# Mutations in a minibinder against a MaoC-like domain-containing protein

Target, a MaoC-like domain-containing protein: MPELSTAPKLSALYLKAVATGPARRGDGLPDTEYLRRDIEIDRDQLAEYNRVCGFGLRDELPITYPHVLSFPLSVRLMTDPGFPFPLVGLVHVANTIRQECPLLVTDVLTQRVRVADLRPHPKGRQFDVITETSAGGAVVWRETSTYLRRGGAPEQAERGEAQARDAAGEPARQPGEATPERDEASGQPAAAAELGATGEPTATWRVPGDTGRRYAAVSGDRNPIHLHPLTAKAFGFPRAIAHGMWSKARCLAAFAERLPDAYSVDVEFRKPLLLPSTADFTMSRQDTGWNFALHARSGKPHLLGEVR

Starting binder: LEAWREFLENPGLSEAEQDPLLVEVAKYLGKQGKYELADDDSDDPFAFTEEEIYEGLTPEELANLRRYE

Predicted starting complex, target first:
């Protein structure tokens, strides 16, 4: 059993994150890699994760669940003295996962986590958290999470950057003309962006106001932007926002048993999902997988995703 | 900070017990100042109109939100 002791260990890291965040400086990332071996699945945590995210009970782990297992390593890395950003208040902007075979509740896992690729973003600076999960001596699951540190990006005129993104992103364009061919598909989220913009959704969900606290309790991700209207306001949000990884998991739960054993699921997190709210889910079968999206009632995308 | 510790170390707290702790955490975060975002007047996807802030709230949810305004 991995000791889920530690609520104290992760709680100590989050205490440190809040206390030390304001003092953090720098323009480089640590090159440290953290490793955890002999990870056994806590079936009670998995059951609660499944309940919070909407997954059914199965012997296979949801593709998003190993992210929860590696999160303490990510927090440990992002609380190192050499890490240049406050952990609290970071915003998740993209997540890609590739699974080569299902992971099972009986597997014993090894995980490695590192950070890389610090680069500008129109609203600040962004970087990647890269996680590998191994079973039976082979890496069978890979994740790249992209996080944004907002503020301090004066290099581009805001209008110029917005125009470039509009021209490249082509959101809410007519879907039939922008659909890429199968052989030339690059995994771009443009086709997902066209889903649900004006059509009828596949499902409409009420997302309760306590969703952020419920997901935080099972995942350990206690970033204050998800917890309470006032803690979110400290970071410029009008009220709490959903975790991007909860939104991804919730969307994947709607696929039920349609997902193959080996696949990739790539998402971009767009407009933050305020809690509580109503969200429209759309999915569409493609030649080599699915596109899916989660939209606000206004039609603005919260999440754009692709299963391949 | 003491409220943050109590929140983090007691995952079984009810909503009513969590709320005052998180209010104290928010006061601490506001005093730090360095968590405040500076750019909020552009075509920022993180900017919200008043309509978006109040979209679809039930009367109870609206009342709860207004407790913190």
């Amino acid at each position: 059993m991995p000791e889920l002791s530690t609520a104290p260990k992760l709680s100590a890291l989050y205490l440190k994150a809040v206390a030390t965040g304001p003092a953090r400086r720098g323009d480089g990332l640590p090159d440290t890699e953290y490793l955890r071996r002999d990870i056994e699945i806590d079936r009670d945590q998995l059951a609660e994760y499944n309940r919070v995210c909407g997954f059914g009970l199965r012997d296979e782990l949801p593709i998003t669940y190993p992210h929860v297992l590696s999160f303490p390593l990510s927090v440990r890395l992002m609380t190192d003295p050499g890490f240049p950003f406050p952990l609290v208040g970071l915003v998740h902007v993209a997540n890609t996962i590739r699974q080569e075979c299902p992971l099972l509740v009986t597997d014993v896992l090894t995980q490695r986590v590192r950070v890389a690729d610090l680069r500008p973003h129109p609203k600040g600076r962004q970087f990647d958290v890269i996680t590998e999960t191994s079973a039976g001596g082979a890496v069978v699951w890979r994740e790249t999470s992209t996080y944004l540190r907002r503020g301090g990006a004066p290099e581009q005129a805001e209008r110029g950057e917005a125009q470039a993104r509009d021209a490249a992103g082509e959101p809410a364009r007519q879907p039939g003309e922008a659909t890429p061919e199968r052989d030339e598909a690059s995994g771009q989220p443009a086709a997902a962006a066209e889903l649900g913009a004006t059509g009828e959704p596949t499902a409409t969900w009420r997302v309760p106001g306590d969703t952020g606290r419920r997901y935080a309790a099972v995942s350990g991700d206690r970033n204050p932007i998800h917890l309470h209207p006032l803690t979110a306001k400290a970071f410029g949000f009008p009220r709490a926002i959903a975790h991007g990884m909860w939104s991804k998991a919730r969307c994947l739960a709607a696929f039920a048993e349609r997902l193959p054993d080996a696949y990739s699921v790539d998402v971009e997190f767009r407009k933050p999902l305020l809690l509580p709210s109503t969200a429209d889910f759309t999915m569409s079968r493609q030649d080599t997988g699915w596109n899916f999206a989660l939209h606000a009632r206004s039609g603005k995308p919260h999440l754009l995703g692709e299963v391949r | 900070l003491e409220a943050w510790r109590e929140f983090l170390e007691n995952p079984g707290l009810s909503e009513a017990e969590q709320d005052p702790l998180l209010v104290e955490v928010a006061k601490y975060l506001g005093k730090q100042g360095k968590y405040e975002l500076a750019d909020d007047d552009s075509d920022d996807p993180f900017a919200f109109t008043e309509e978006e802030i109040y979209e679809g709230l039930t009367p109870e949810e609206l009342a709860n939100l207004r407790r913190y305004e």

The structures and outcomes here are all computed predictions, untested by experiment.

## Trial 1: L29R and Y35F

Introducing L29R and Y35F into the starting binder, the first working design, decreased its predicted affinity. In helix 2, Leu29 had rested against target Pro224, Thr231, Ala234 and Phe235, whereas arginine found no stable contact. Loop residue 35, previously free, now met target Phe237 and Pro238, and the binder shifted. A charge probably suited Leu29's largely nonpolar site poorly, though neither mutation was tried alone. Both were dropped.

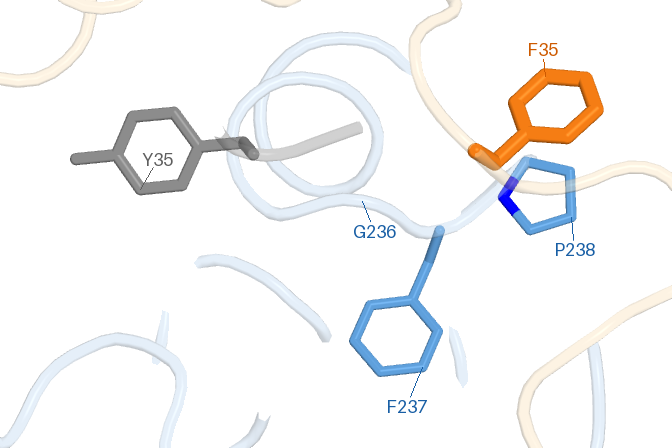
Y35F near target Gly236, Phe237 and Pro238, with the old binder laid onto the new pose (old side chain gray, new orange, target residues blue). The close-ups each come from a single predicted structure, whose polar contacts are dashed; some don't hold up in repeat predictions, and the text doesn't count them.

## Trial 2: L22S and A47D

What L22S and A47D produced was much weaker predicted binding. Leu22 in helix 2 had packed against target Leu227 and His228, and the backbone of loop residue Ala47 had hydrogen-bonded to target Lys271. The mutant could not be placed reliably, so its contacts were unknown. Small, polar serine may have failed to replace leucine's packing. The working design stayed the same.

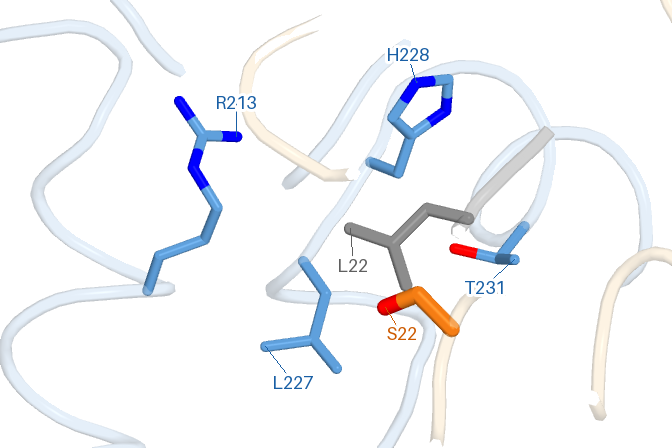
L22S with target Arg213, Leu227, His228 and Thr231.

## Trial 3: E52L and L57P

Introduced together, E52L and L57P were a predicted setback for binding. Glu52 in helix 3 had formed salt bridges with target Lys271 and Lys300; leucine made no lasting contact. Loop residue 57 exchanged target Pro276 for Leu230 as the binder moved, and helix 2 lost contacts. Proline's restricted backbone may have redirected the loop. Neither mutation was kept.

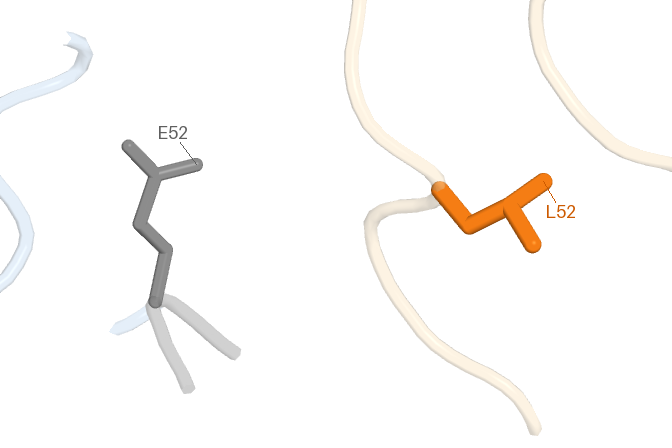
E52L, with the old binder laid onto the new pose and no target residue near enough to draw.

## Trial 4: R5F and E52M

With R5F and E52M engineered in, the binder was predicted to be an essentially unchanged partner. In helix 1, Phe5 touched target Leu15 as arginine had. Met52 gave up the salt bridges but lay against target Lys300, while binder Glu9 and Gln32 gained hydrogen bonds. The salt bridges thus appeared dispensable, or else their loss was offset. The pair was not carried forward.

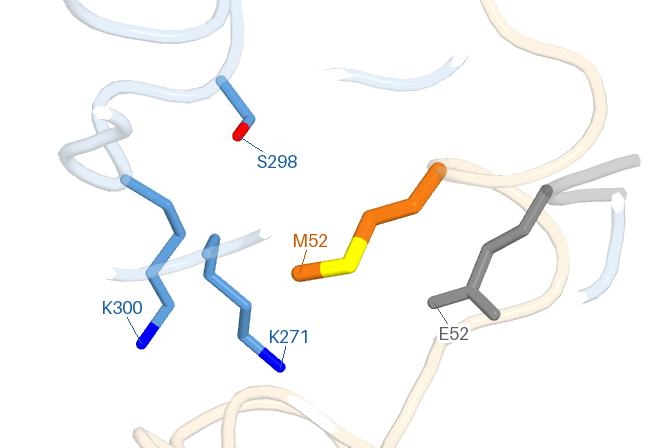
E52M with target Lys271, Ser298 and Lys300.

## Trial 5: Q18N and F48D

Introducing Q18N and F48D sharply decreased the computed affinity. Gln18 in helix 2 had only grazed target Arg213, but loop residue Phe48 had nestled among target Pro238, Lys271, Pro272 and Leu274. No trustworthy arrangement emerged for the mutant, which was discarded. Putting a short carboxylate where a nonpolar ring had packed seemed the likelier cause.

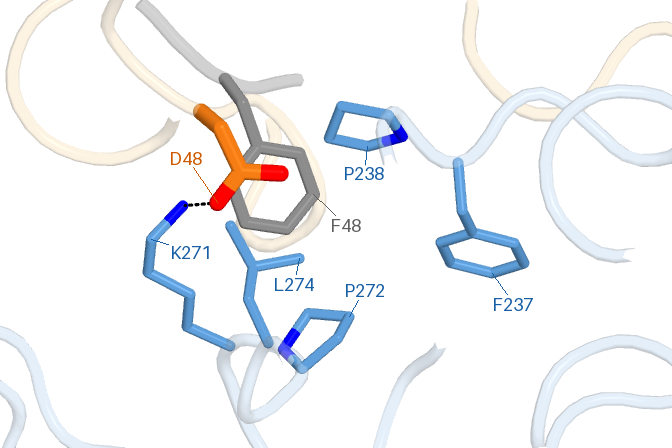
F48D with target Phe237, Pro238, Lys271, Pro272 and Leu274.

## Trial 6: L1Y and E55Q

L1Y and E55Q produced weaker modelled binding. The binder's N-terminal leucine had brushed target Leu15 and Val18, and tyrosine settled more fully onto Leu15. Loop residue 55 had lightly touched target Arg239, Arg297 and Ser298, and now reached only Arg297. Removing a negative charge near arginines may have mattered, but these marginal contacts gave no clear explanation. Both mutations were set aside.

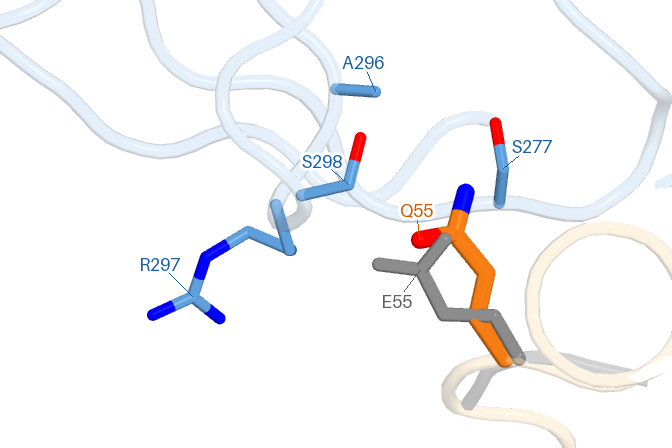
E55Q with target Ser277, Ala296, Arg297 and Ser298.

## Trial 7: L1M and E2D

Introduced into the binder, L1M and E2D were a predicted improvement. Met1 skimmed target Leu15, much as leucine had skimmed Leu15 and Val18. Residue 2, at the start of helix 1, made no stable target contact before or after. The contacts did not explain the gain, but both mutations entered the working design.

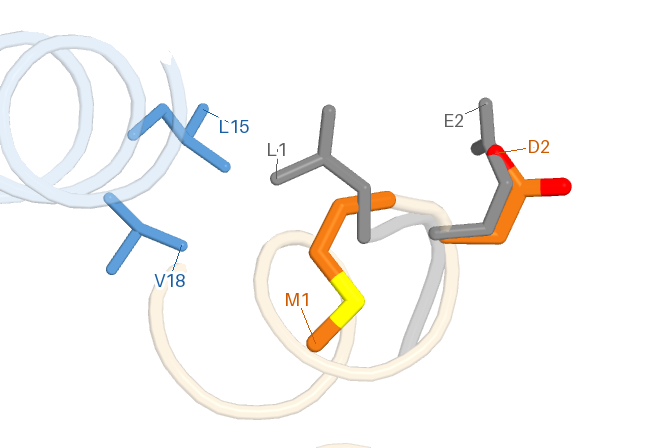
L1M and E2D with target Leu15 and Val18.

## Trial 8: F46W and E69L

Engineering in F46W and E69L made the new working design a far looser predicted partner. Loop residue Phe46 had fitted among target Val91, Lys123, Leu148, Arg150, Phe237 and Pro272; tryptophan retained only Val91, Arg150 and Pro272. The binder's C-terminal residue 69 grazed target Lys233 either way. The binder shifted, and its Trp4 left target Tyr14 and Leu15. The indole at position 46 was plausibly too bulky, and the pair was dropped.

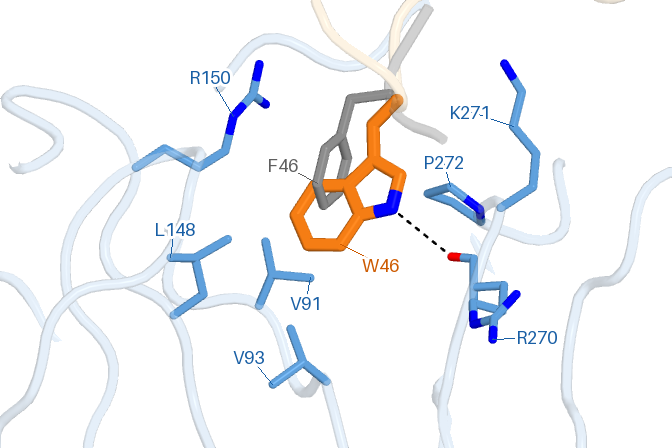
F46W with target residues including Val91, Leu148, Arg150 and Pro272.

## Trial 9: R5P and F46Y

Introducing R5P and F46Y greatly decreased the predicted affinity. Pro5 lost arginine's contact with target Leu15, and Tyr46 no longer reached target Lys123 or Leu148. Again the binder moved, pulling its Trp4 off target Tyr14 and Leu15. Proline, lacking an amide hydrogen, may have disturbed helix 1, or tyrosine's hydroxyl may have fitted poorly. Neither was retained.

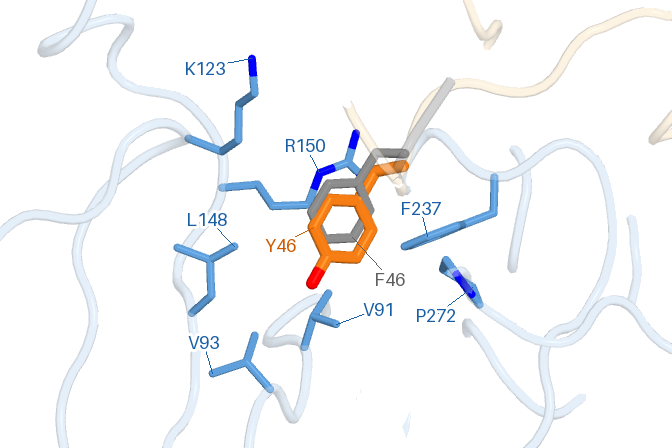
F46Y with target residues including Val91, Lys123, Leu148, Arg150 and Phe237.

## Trial 10: F7L and Y68G

What F7L and Y68G produced was far weaker computed binding. Phe7 in helix 1 had leaned on target Leu227, whereas leucine merely brushed target Arg222. Tyr68 in helix 4 had covered target His228, Pro229 and Leu230, with a backbone hydrogen bond to Lys233; glycine kept none of this. Losing either ring could have been costly, and glycine also tends to destabilize helices. The working design stood.

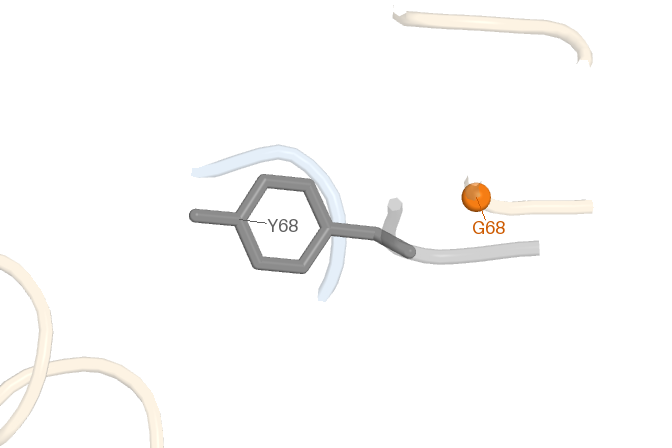
Y68G, with the old binder laid onto the new pose and no target residue within drawing range.

## Trial 11: L29V and F48Y

Introduced together, L29V and F48Y were a large setback for predicted binding. The shorter Val29 held target Ala234 and Phe235 but lost Val18 and Pro224. Tyr48 traded target Pro272 for Phe237, and the binder repositioned, its Trp4 leaving target Tyr14 and Leu15. As in trial 1, leucine's nonpolar reach may have been missed, although the added hydroxyl could also have contributed. Both were discarded.

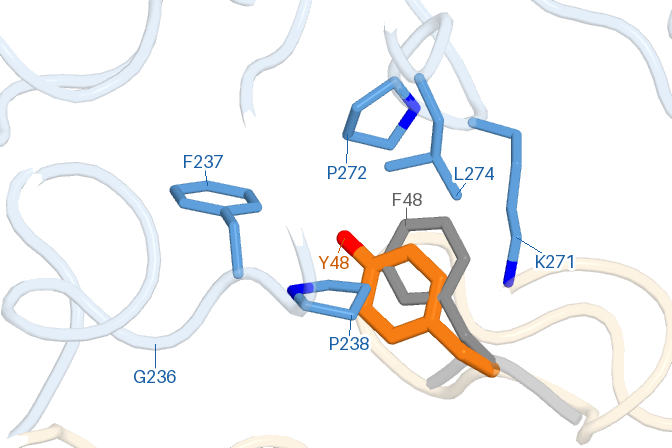
F48Y with target Gly236, Phe237, Pro238, Lys271, Pro272 and Leu274.

## Trial 12: D19N and A26V

With D19N and A26V engineered into helix 2, the binder became a looser modelled partner. Asp19 had hydrogen-bonded to target His228, which asparagine scarcely reached. Val26 kept alanine's partners, target Leu230 and Thr231, but binder Trp4 lost target Tyr14 and Leu227. The missing hydrogen bond or valine's branched bulk may have unsettled the packing. The pair was not kept.

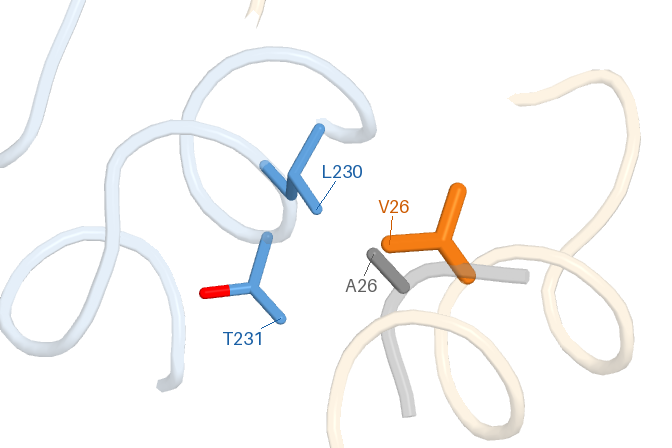
A26V with target Leu230 and Thr231.

## Trial 13: K31E and G33I

Introducing K31E and G33I into the loop after helix 2 increased the predicted affinity. Residue 31 only brushed target Ala234 with either charge. Ile33 preserved glycine's backbone hydrogen bond to target Ala234, added another to Gly236, and packed against Arg150, Phe235 and Gly236. Isoleucine probably filled unused surface, though the charge reversal at 31 could also have helped. Both joined the working design.

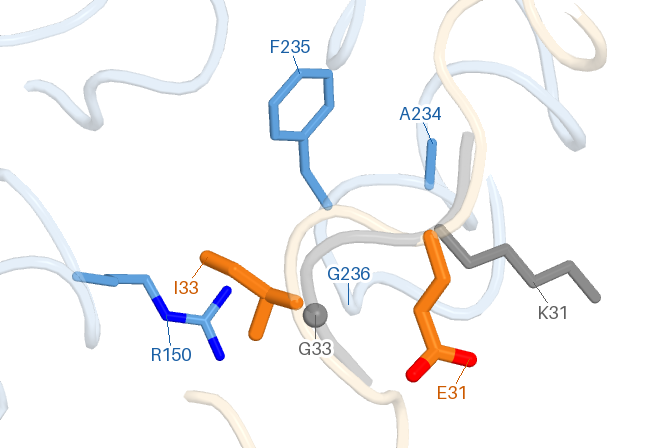
G33I and K31E with target Arg150, Ala234, Phe235 and Gly236.

## Trial 14: L22K and E55R

L22K and E55R produced much weaker predicted binding than the updated working design. Lys22 kept target His228 but lost Leu227, and binder Trp4 lost target Tyr14 and Leu227. Arg55, like glutamate, only skirted target Arg239, Arg297 and Ser298. Together with trial 2, this suggested that position 22 needed a nonpolar side chain, though repulsion between arginines was also possible. Neither mutation was adopted.

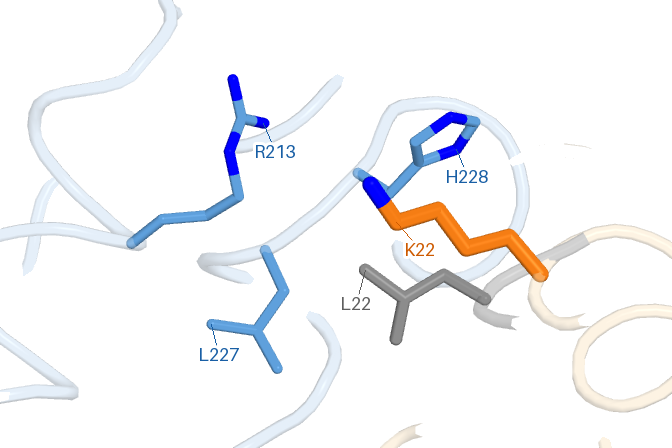
L22K with target Arg213, Leu227 and His228.

## Trial 15: L8H and E61D

Introduced into the working design, L8H and E61D were a major predicted setback. Leu8 in helix 1 had sat against target Ser11, Tyr14, Leu15 and Arg222; histidine lost Leu15. In helix 4, Asp61 preserved the salt bridge to target Arg206 and the contact with Pro276. Binder Trp4 and Gly56 lost their hydrogen bonds to the target. Histidine's polarity or aspartate's shorter reach may have strained the fit, and both were dropped.

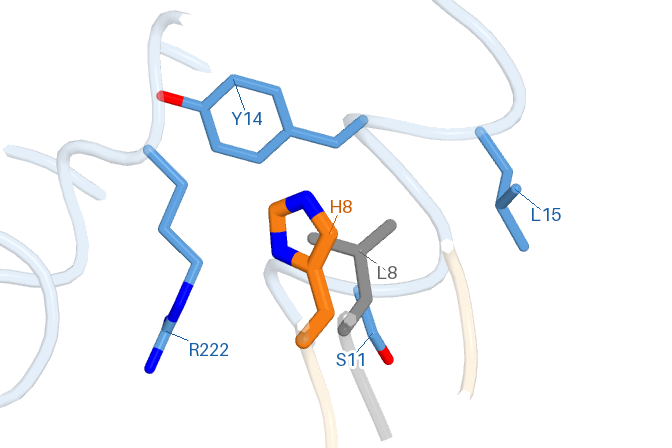
L8H with target Ser11, Tyr14, Leu15 and Arg222.

## The resulting design

The best design came from trial 13 and carried L1M, E2D, K31E and G33I. It had a confidently modelled interface and was predicted to bind far better than the starting binder.

Final binder: MDAWREFLENPGLSEAEQDPLLVEVAKYLGEQIKYELADDDSDDPFAFTEEEIYEGLTPEELANLRRYE

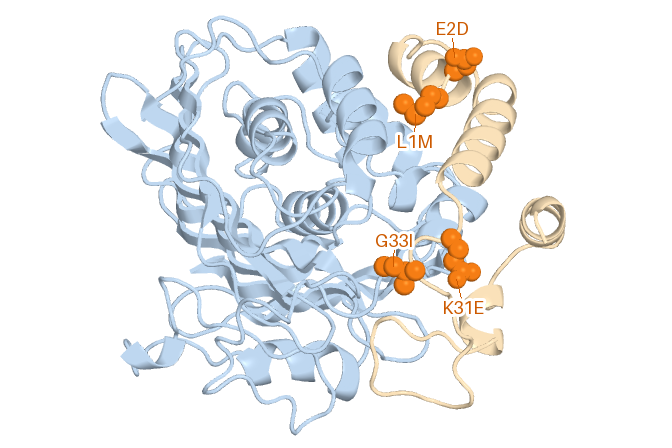
The whole final complex, with the target pale blue, the binder pale orange and the side chains changed from the start as orange spheres.

## What this target wants from a binder

The predictions favored closely fitted nonpolar side chains, although paired mutations left each position's role an inference. In helix 1, binder Trp4, Phe7 and Leu8 covered the surface around target Tyr14, Leu15 and Leu227. In helix 2, leucines at 22 and 29 met target Leu227 and Phe235 respectively, supported by a hydrogen-bonding Asp19 and a small Ala26. Binder Ile33 combined packing with backbone hydrogen bonds along target Ala234 to Gly236. Phenylalanine was preferred at binder positions 46 and 48, around target Pro272, and binder Tyr68 laid its ring over target His228 to Leu230. The salt bridges of binder Glu52 seemed more negotiable.

The predictions argued against polar or charged residues at the nonpolar sites, smaller side chains at 7, 29 or 68, enlarged or hydroxylated rings at 46 and 48, and proline at 5 or 57. They favored keeping the existing pose and adding contact from a loop already lying against the target.